The target was a response regulator from the Bacillus cereus group.

Target sequence: MQKVVLGMKYEPFYKFFLDHFQGDFDICETNINKFEDVNTYVSQYKPEVLIFAEQFLEFEDEDNKDEKIIELIKSLSKNIRVCYMCIRNIDDPFFDQLKELGITDIFYTPEIDMNRIKQQLKKRANKDNVVFYGTTEPIK

Starting nanobody (both chains numbered sequentially): EVQLVESGGGLVQAGESLRLSCAASGSTGEIASMGWYRQPPGKQREGVAAILLFSFKSYAESVKGRFAISKANAKNTVYLQMNSLRPEDTAVYYCKVDQLSKEYWGQGTQVTVSS

Predicted structure:
Amino acid sequence: MQKVVLGMKYEPFYKFFLDHFQGDFDICETNINKFEDVNTYVSQYKPEVLIFAEQFLEFEDEDNKDEKIIELIKSLSKNIRVCYMCIRNIDDPFFDQLKELGITDIFYTPEIDMNRIKQQLKKRANKDNVVFYGTTEPIK
Amino acid sequence: EVQLVESGGGLVQAGESLRLSCAASGSTGEIASMGWYRQPPGKQREGVAAILLFSFKSYAESVKGRFAISKANAKNTVYLQMNSLRPEDTAVYYCKVDQLSKEYWGQGTQVTVSS
């Protein structure tokens, strides 16, 4: 089973991931409050996958959030697969920066299908298999 | 800073339905979850249903398949559709809204299910 660190703190959301991923992935028990602590936990646990949701992390510098996320991704081992969850417009230029860094697993909508996330993470990460899942419009 | 207005409670017969609503107003920045708790007579408050960011939904085992939570994003309003009500569903139902480290509670609305 792939080892996963969840870069998020909000107990109901963390528990939701744990409940849906248990049996398919090895979720590390973590308590990450601040974005600035994510790299410490990744270095400690050495996961195959980091899943993080920017909405569930406190940033010391909210005005430079995008730059800080890029710095984190650049600091990670190339073997770590990053699954990035956000609520942003599809036209946000930040997505181009993530793609340039080789991030293949971006979920950018206010509505995400958990089974879709699981299926994506079971496939090999590949530059040719970039997945954006979601919509800027409410379903229905 | 968030104010919650609950409505929709009442007295119904077993097998009937009710729809609760909870409207959030005030400083309603990014809301991490909206949901419902209930306190049966003489019992501790327990979780019923929640809708989180990304529209993830969770339910207490005792209400799965009977209750449905939904949200009207434009109104910051959460709904609880309660179908096939049972006498054991009798409780004061509370709306809860979480903004990460801050939580807000509604005043509660009584739901009474007679047999």

All structures and changes in binding were computed, and none was confirmed by measurement.

## Candidate 1

With A32->V, F54->Y and S58->D, predicted association with the target improved. V32 in CDR1 kept alanine's contact with target Y10 and also reached target F56. In CDR2, Y54 stayed against target F13, F56, M85, C86, I87 and I112 and added a hydrogen bond to target Q55, while D58 met target F16, which serine had not steadily touched. Binder S101 also gained a hydrogen bond to target K9. Credit could not be divided, and all three replacements entered the running best.

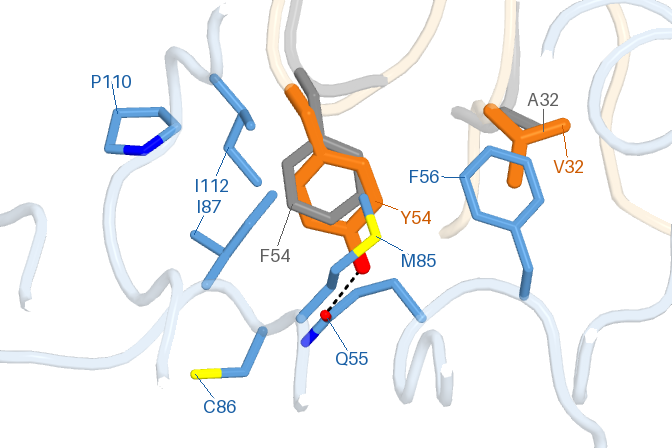
F54->Y and A32->V near target Q55, F56 and I87, with old side chains gray, new ones orange and target residues blue. These views use one predicted model apiece and draw its polar contacts as dashes; the text goes by what most predictions agree on, which may be fewer bonds.

## Candidate 2

Modelling Y54->S with D58->W suggested much poorer binding, and no reliable pose emerged. Serine removed the ring from a largely hydrophobic site, while tryptophan added bulk beside target F16. Either could have been responsible.

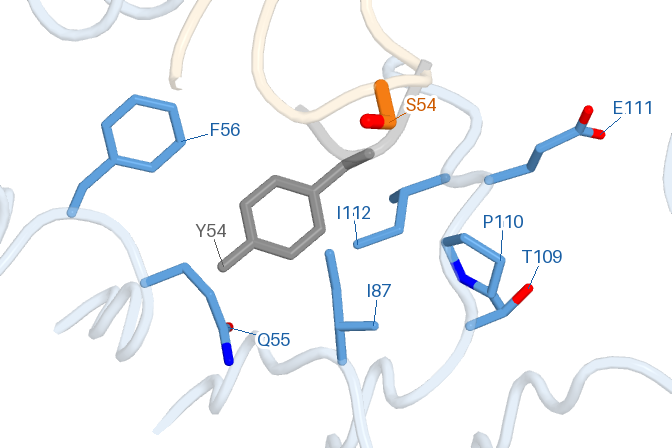
Y54->S, laid onto the earlier pose, near target F56, I87 and I112.

## Candidate 3

In the F56->E variant, predicted recognition was far poorer than in the running best. Binder F56 in CDR2 had nestled among target F13, F16, F17, M85, I112 and M114. The variant could not be placed confidently, probably because burying a charge among those nonpolar side chains is costly.

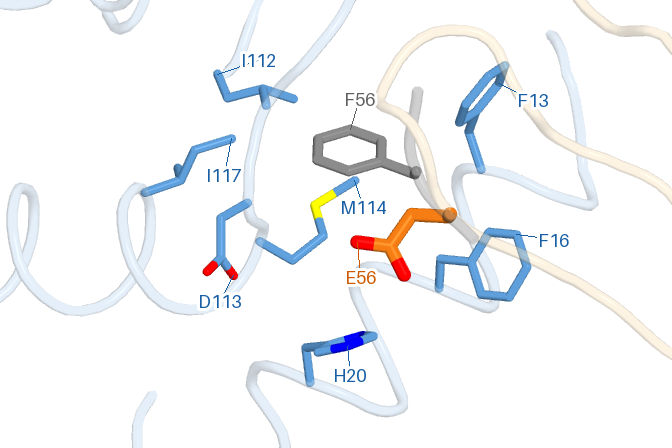
F56->E near target F13, F16, I112 and M114.

## Candidate 4

L52->V with K57->L, compared with the running best, was predicted to reduce affinity sharply, leaving the pose uncertain. In CDR2, L52 had rested on target F13, and K57 had only grazed target F16. The shorter valine may have lost its reach, but it was not tested alone.

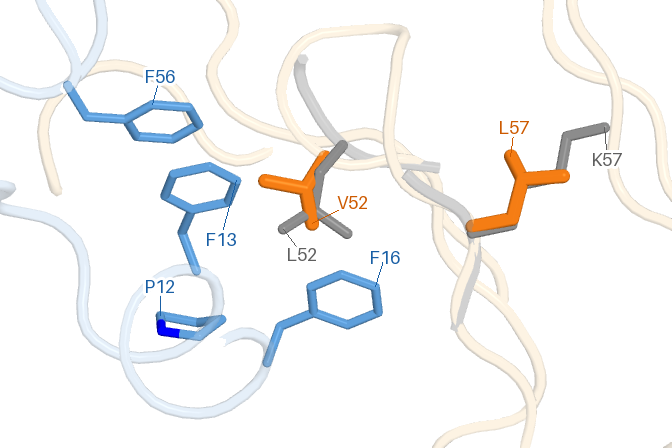
K57->L and L52->V, laid onto the earlier pose, near target P12, F13 and F16.

## Candidate 5

F56->D with D98->N was flagged for a large predicted affinity loss, with no dependable pose. Aspartate again put a charge in the pocket around target F13 and M114, which plausibly sufficed. D98 in CDR3 had packed against and hydrogen-bonded to target Y10, and the effect of neutralizing it could not be separated.

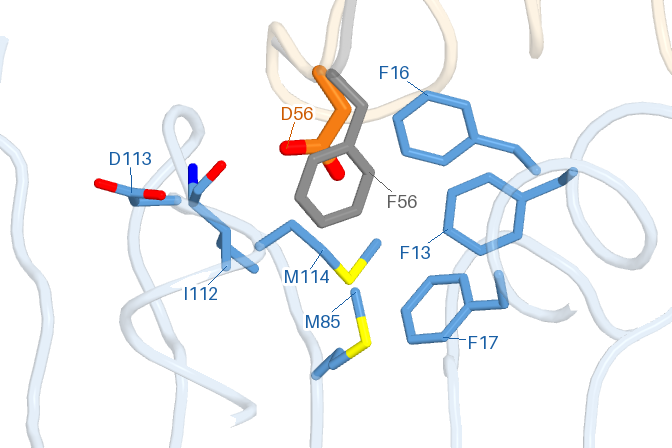
F56->D, laid onto the earlier pose, near target F13, F16 and M114.

## Candidate 6

With F56->L, association seemed to improve in the prediction. Leucine kept target F13, F16, I112 and M114 but gave up F17 and M85. Meanwhile binder E30 gained contact with target Q55, and binder S33 and L52 picked up a hydrogen bond and packing, respectively, with target Y10. A smaller, still hydrophobic side chain may have let the loops settle better. L56 joined the running best.

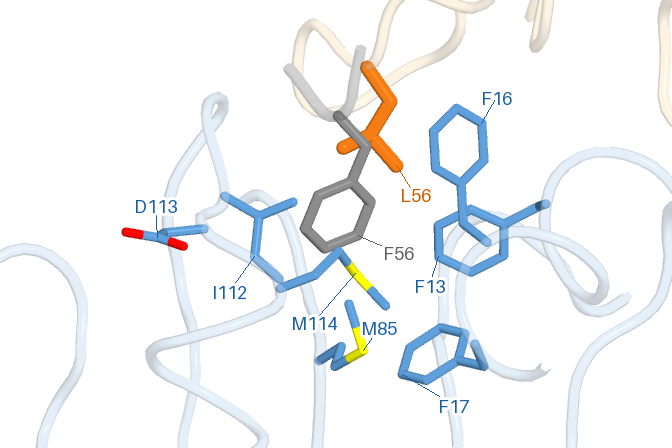
F56->L among target F13, F16, F17, M85, I112 and M114.

## Candidate 7

The calculation for D58->F suggested far poorer binding. Aspartate had lain against target F16, so an aromatic partner might have looked attractive, yet no convincing pose was found. Together with the earlier tryptophan variant, this hinted that large rings did not fit here.

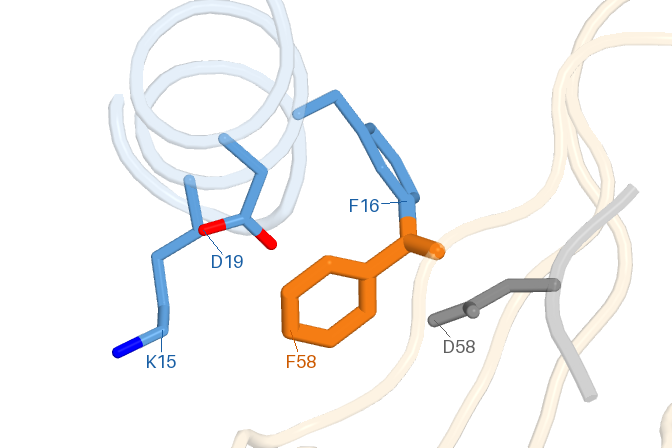
D58->F near target K15, F16 and D19.

## Candidate 8

In the S101->Y variant, modelled recognition fell below that of the running best. This CDR3 serine had hydrogen-bonded to target K9 and E58. Tyrosine traded those bonds for one to the backbone of target N33 and for packing on target E58, and binder E30 lost target Q55. The small hydroxyl side chain apparently suited the charged pair better.

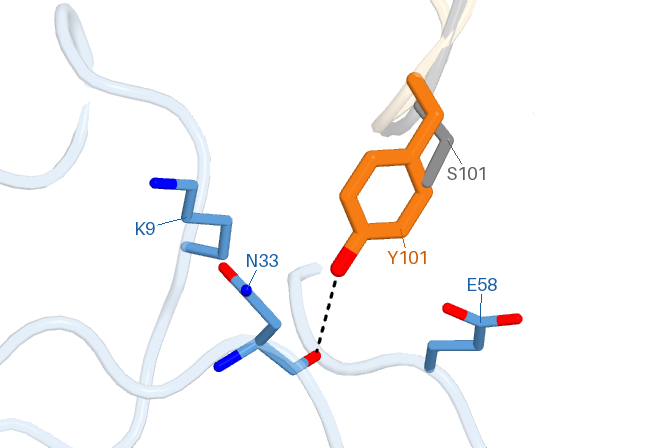
S101->Y near target K9, N33 and E58.

## Candidate 9

E30->N with Q99->K was predicted to enhance affinity over the running best. N30 in CDR1 gave up glutamate's contact with target Q55, and CDR3 position 99 had no lasting contact before or after, so the contacts did not explain the gain. The added net positive charge may have suited this acidic target. Both replacements were carried forward.

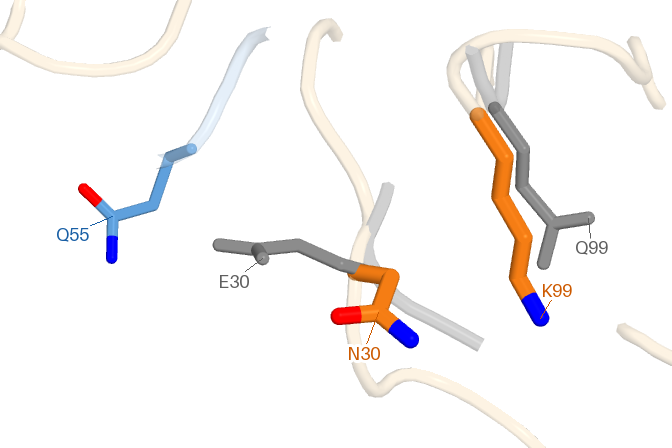
E30->N and Q99->K, shown with target Q55.

## Candidate 10

D98->P drew a flag for a severe predicted affinity loss, and the pose became unreliable. Proline could not supply aspartate's hydrogen bond to target Y10, and its restricted backbone may also have distorted CDR3.

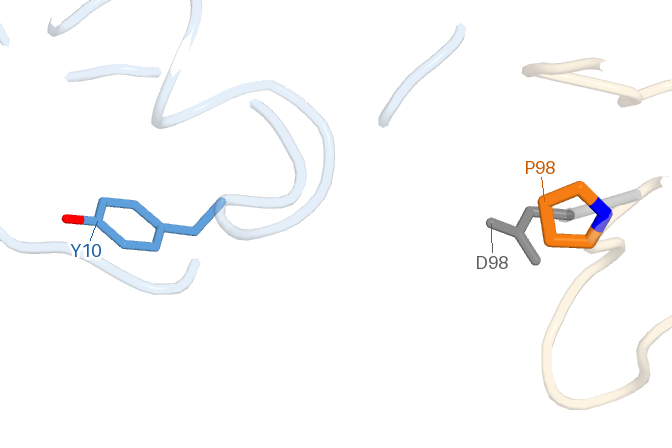
D98->P beside target Y10.

## Candidate 11

With S33->G, Y54->F and K102->S, predicted association deteriorated. Serine had packed on and hydrogen-bonded to target Y10, whereas glycine hardly reached it. F54 kept tyrosine's packing partners and its backbone bond to target I112, but lost the one to target P110. Position 102 in CDR3 made no stable contact either way. The loss could not be assigned to one replacement.

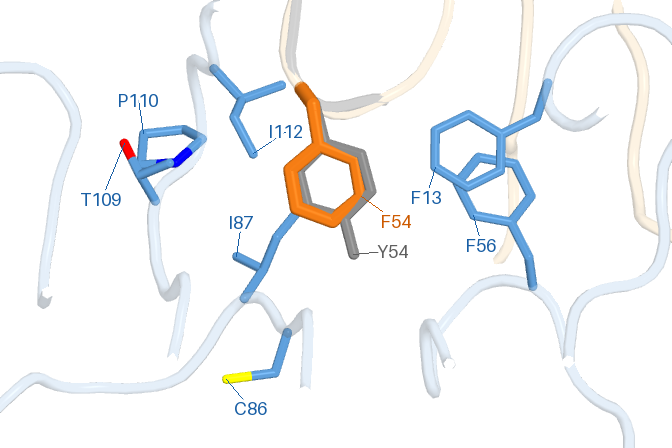
Y54->F near target F13, F56, I87, P110 and I112.

## Candidate 12

Modelling S33->R, Y54->F and D58->G suggested much weaker binding, without a trustworthy pose. Phenylalanine at 54 had been accommodated before, so suspicion fell more on arginine crowding target Y10, or on glycine loosening CDR2 and losing target F16.

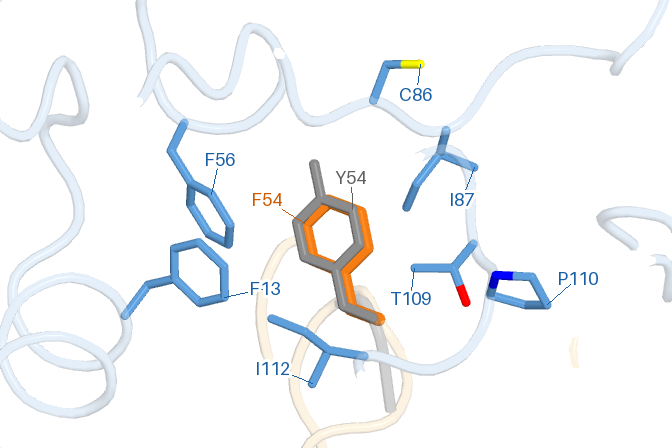
Y54->F near target F13, F56, C86 and I112.

## Candidate 13

In the S55->R variant, computed recognition was poorer than in the running best. Arginine kept this CDR2 position's backbone bond to target P110 and its packing on target E111, and binder Y54 gained target T109. However, the serine hydroxyl's bond to the target P110 backbone disappeared, which probably mattered more. No salt bridge to target E111 appeared.

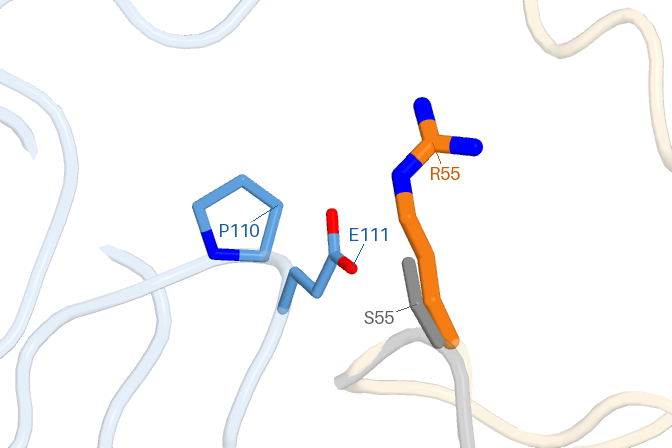
S55->R beside target P110 and E111.

## Candidate 14

L100->T was predicted to reduce affinity relative to the running best. The CDR3 leucine had spanned target K9, F56, L57 and E58. Threonine packed only on target F56, and its new hydrogen bond to target E58 apparently did not repay the lost coverage.

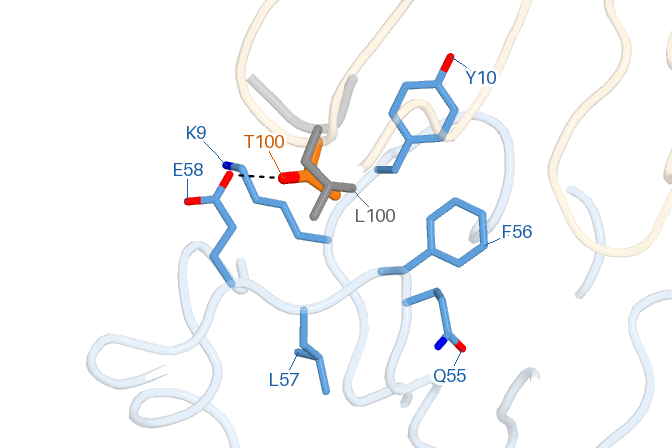
L100->T near target K9, F56, L57 and E58.

## Candidate 15

Y54->L with L56->F was flagged for a large predicted drop in affinity, and no pose was well supported. Phenylalanine at 56 had been workable earlier, though less favored than leucine. That pointed toward the missing ring at 54, between target F56, I87 and I112, although the pairing itself could have mattered.

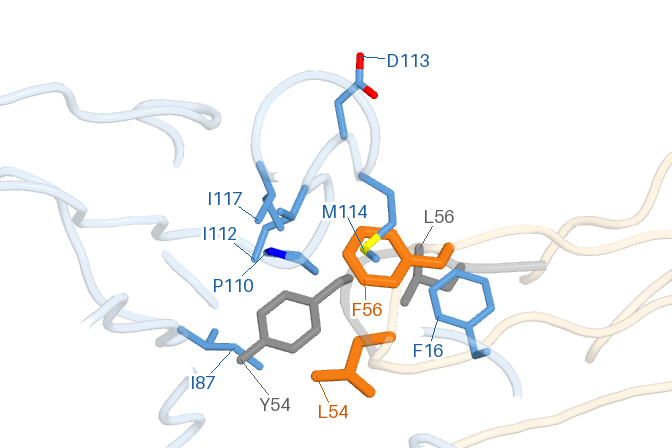
Y54->L and L56->F near target F16, I87, I112 and M114.

## Candidate 16

With S33->A, predicted association seemed to hold about level. Alanine lost the hydrogen bond to target Y10 but still packed against it, suggesting that a small contacting side chain was enough. The running best kept serine.

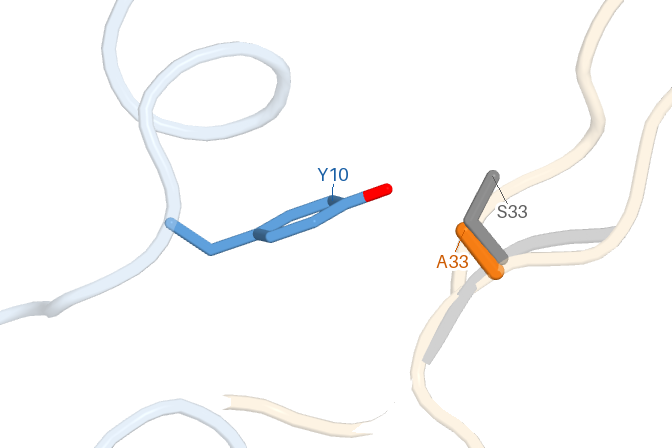
S33->A beside target Y10.

## What the predictions favored

The overall best was candidate 9, carrying E30->N, A32->V, F54->Y, F56->L, S58->D and Q99->K. It was predicted to bind far better than the start, with moderate confidence in its interface.

Final sequence: EVQLVESGGGLVQAGESLRLSCAASGSTGNIVSMGWYRQPPGKQREGVAAILLYSLKDYAESVKGRFAISKANAKNTVYLQMNSLRPEDTAVYYCKVDKLSKEYWGQGTQVTVSS

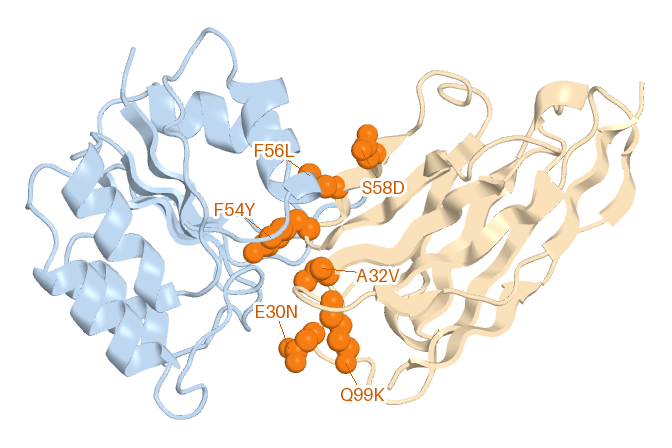
The final complex, with the target pale blue, the binder pale orange and side chains that differ from the start as orange spheres.

The predictions favored a CDR2 that filled the target's hydrophobic surface. That meant an aromatic ring at binder 54 against target F13, F56, M85, I87 and I112, and leucine rather than phenylalanine at binder 56 against target F13, F16, I112 and M114. Binder L52 and L53 added flanking packing, while the backbone of binder 54 and the serine at 55 supplied hydrogen bonds to the target P110 to I112 stretch.

Around target Y10, the favored binder residues were valine at 32, serine or alanine at 33 and aspartate at 98. Near target K9 and E58, they were leucine at 100 for coverage and serine at 101 for hydrogen bonds.

The binder replacements to avoid were an acid at 56, a large ring at 58 or 101, arginine at 55, proline at 98 and threonine at 100. Losing the ring at 54, shortening L52, and glycine or arginine at 33 also looked unfavorable, though these were only tried alongside other changes.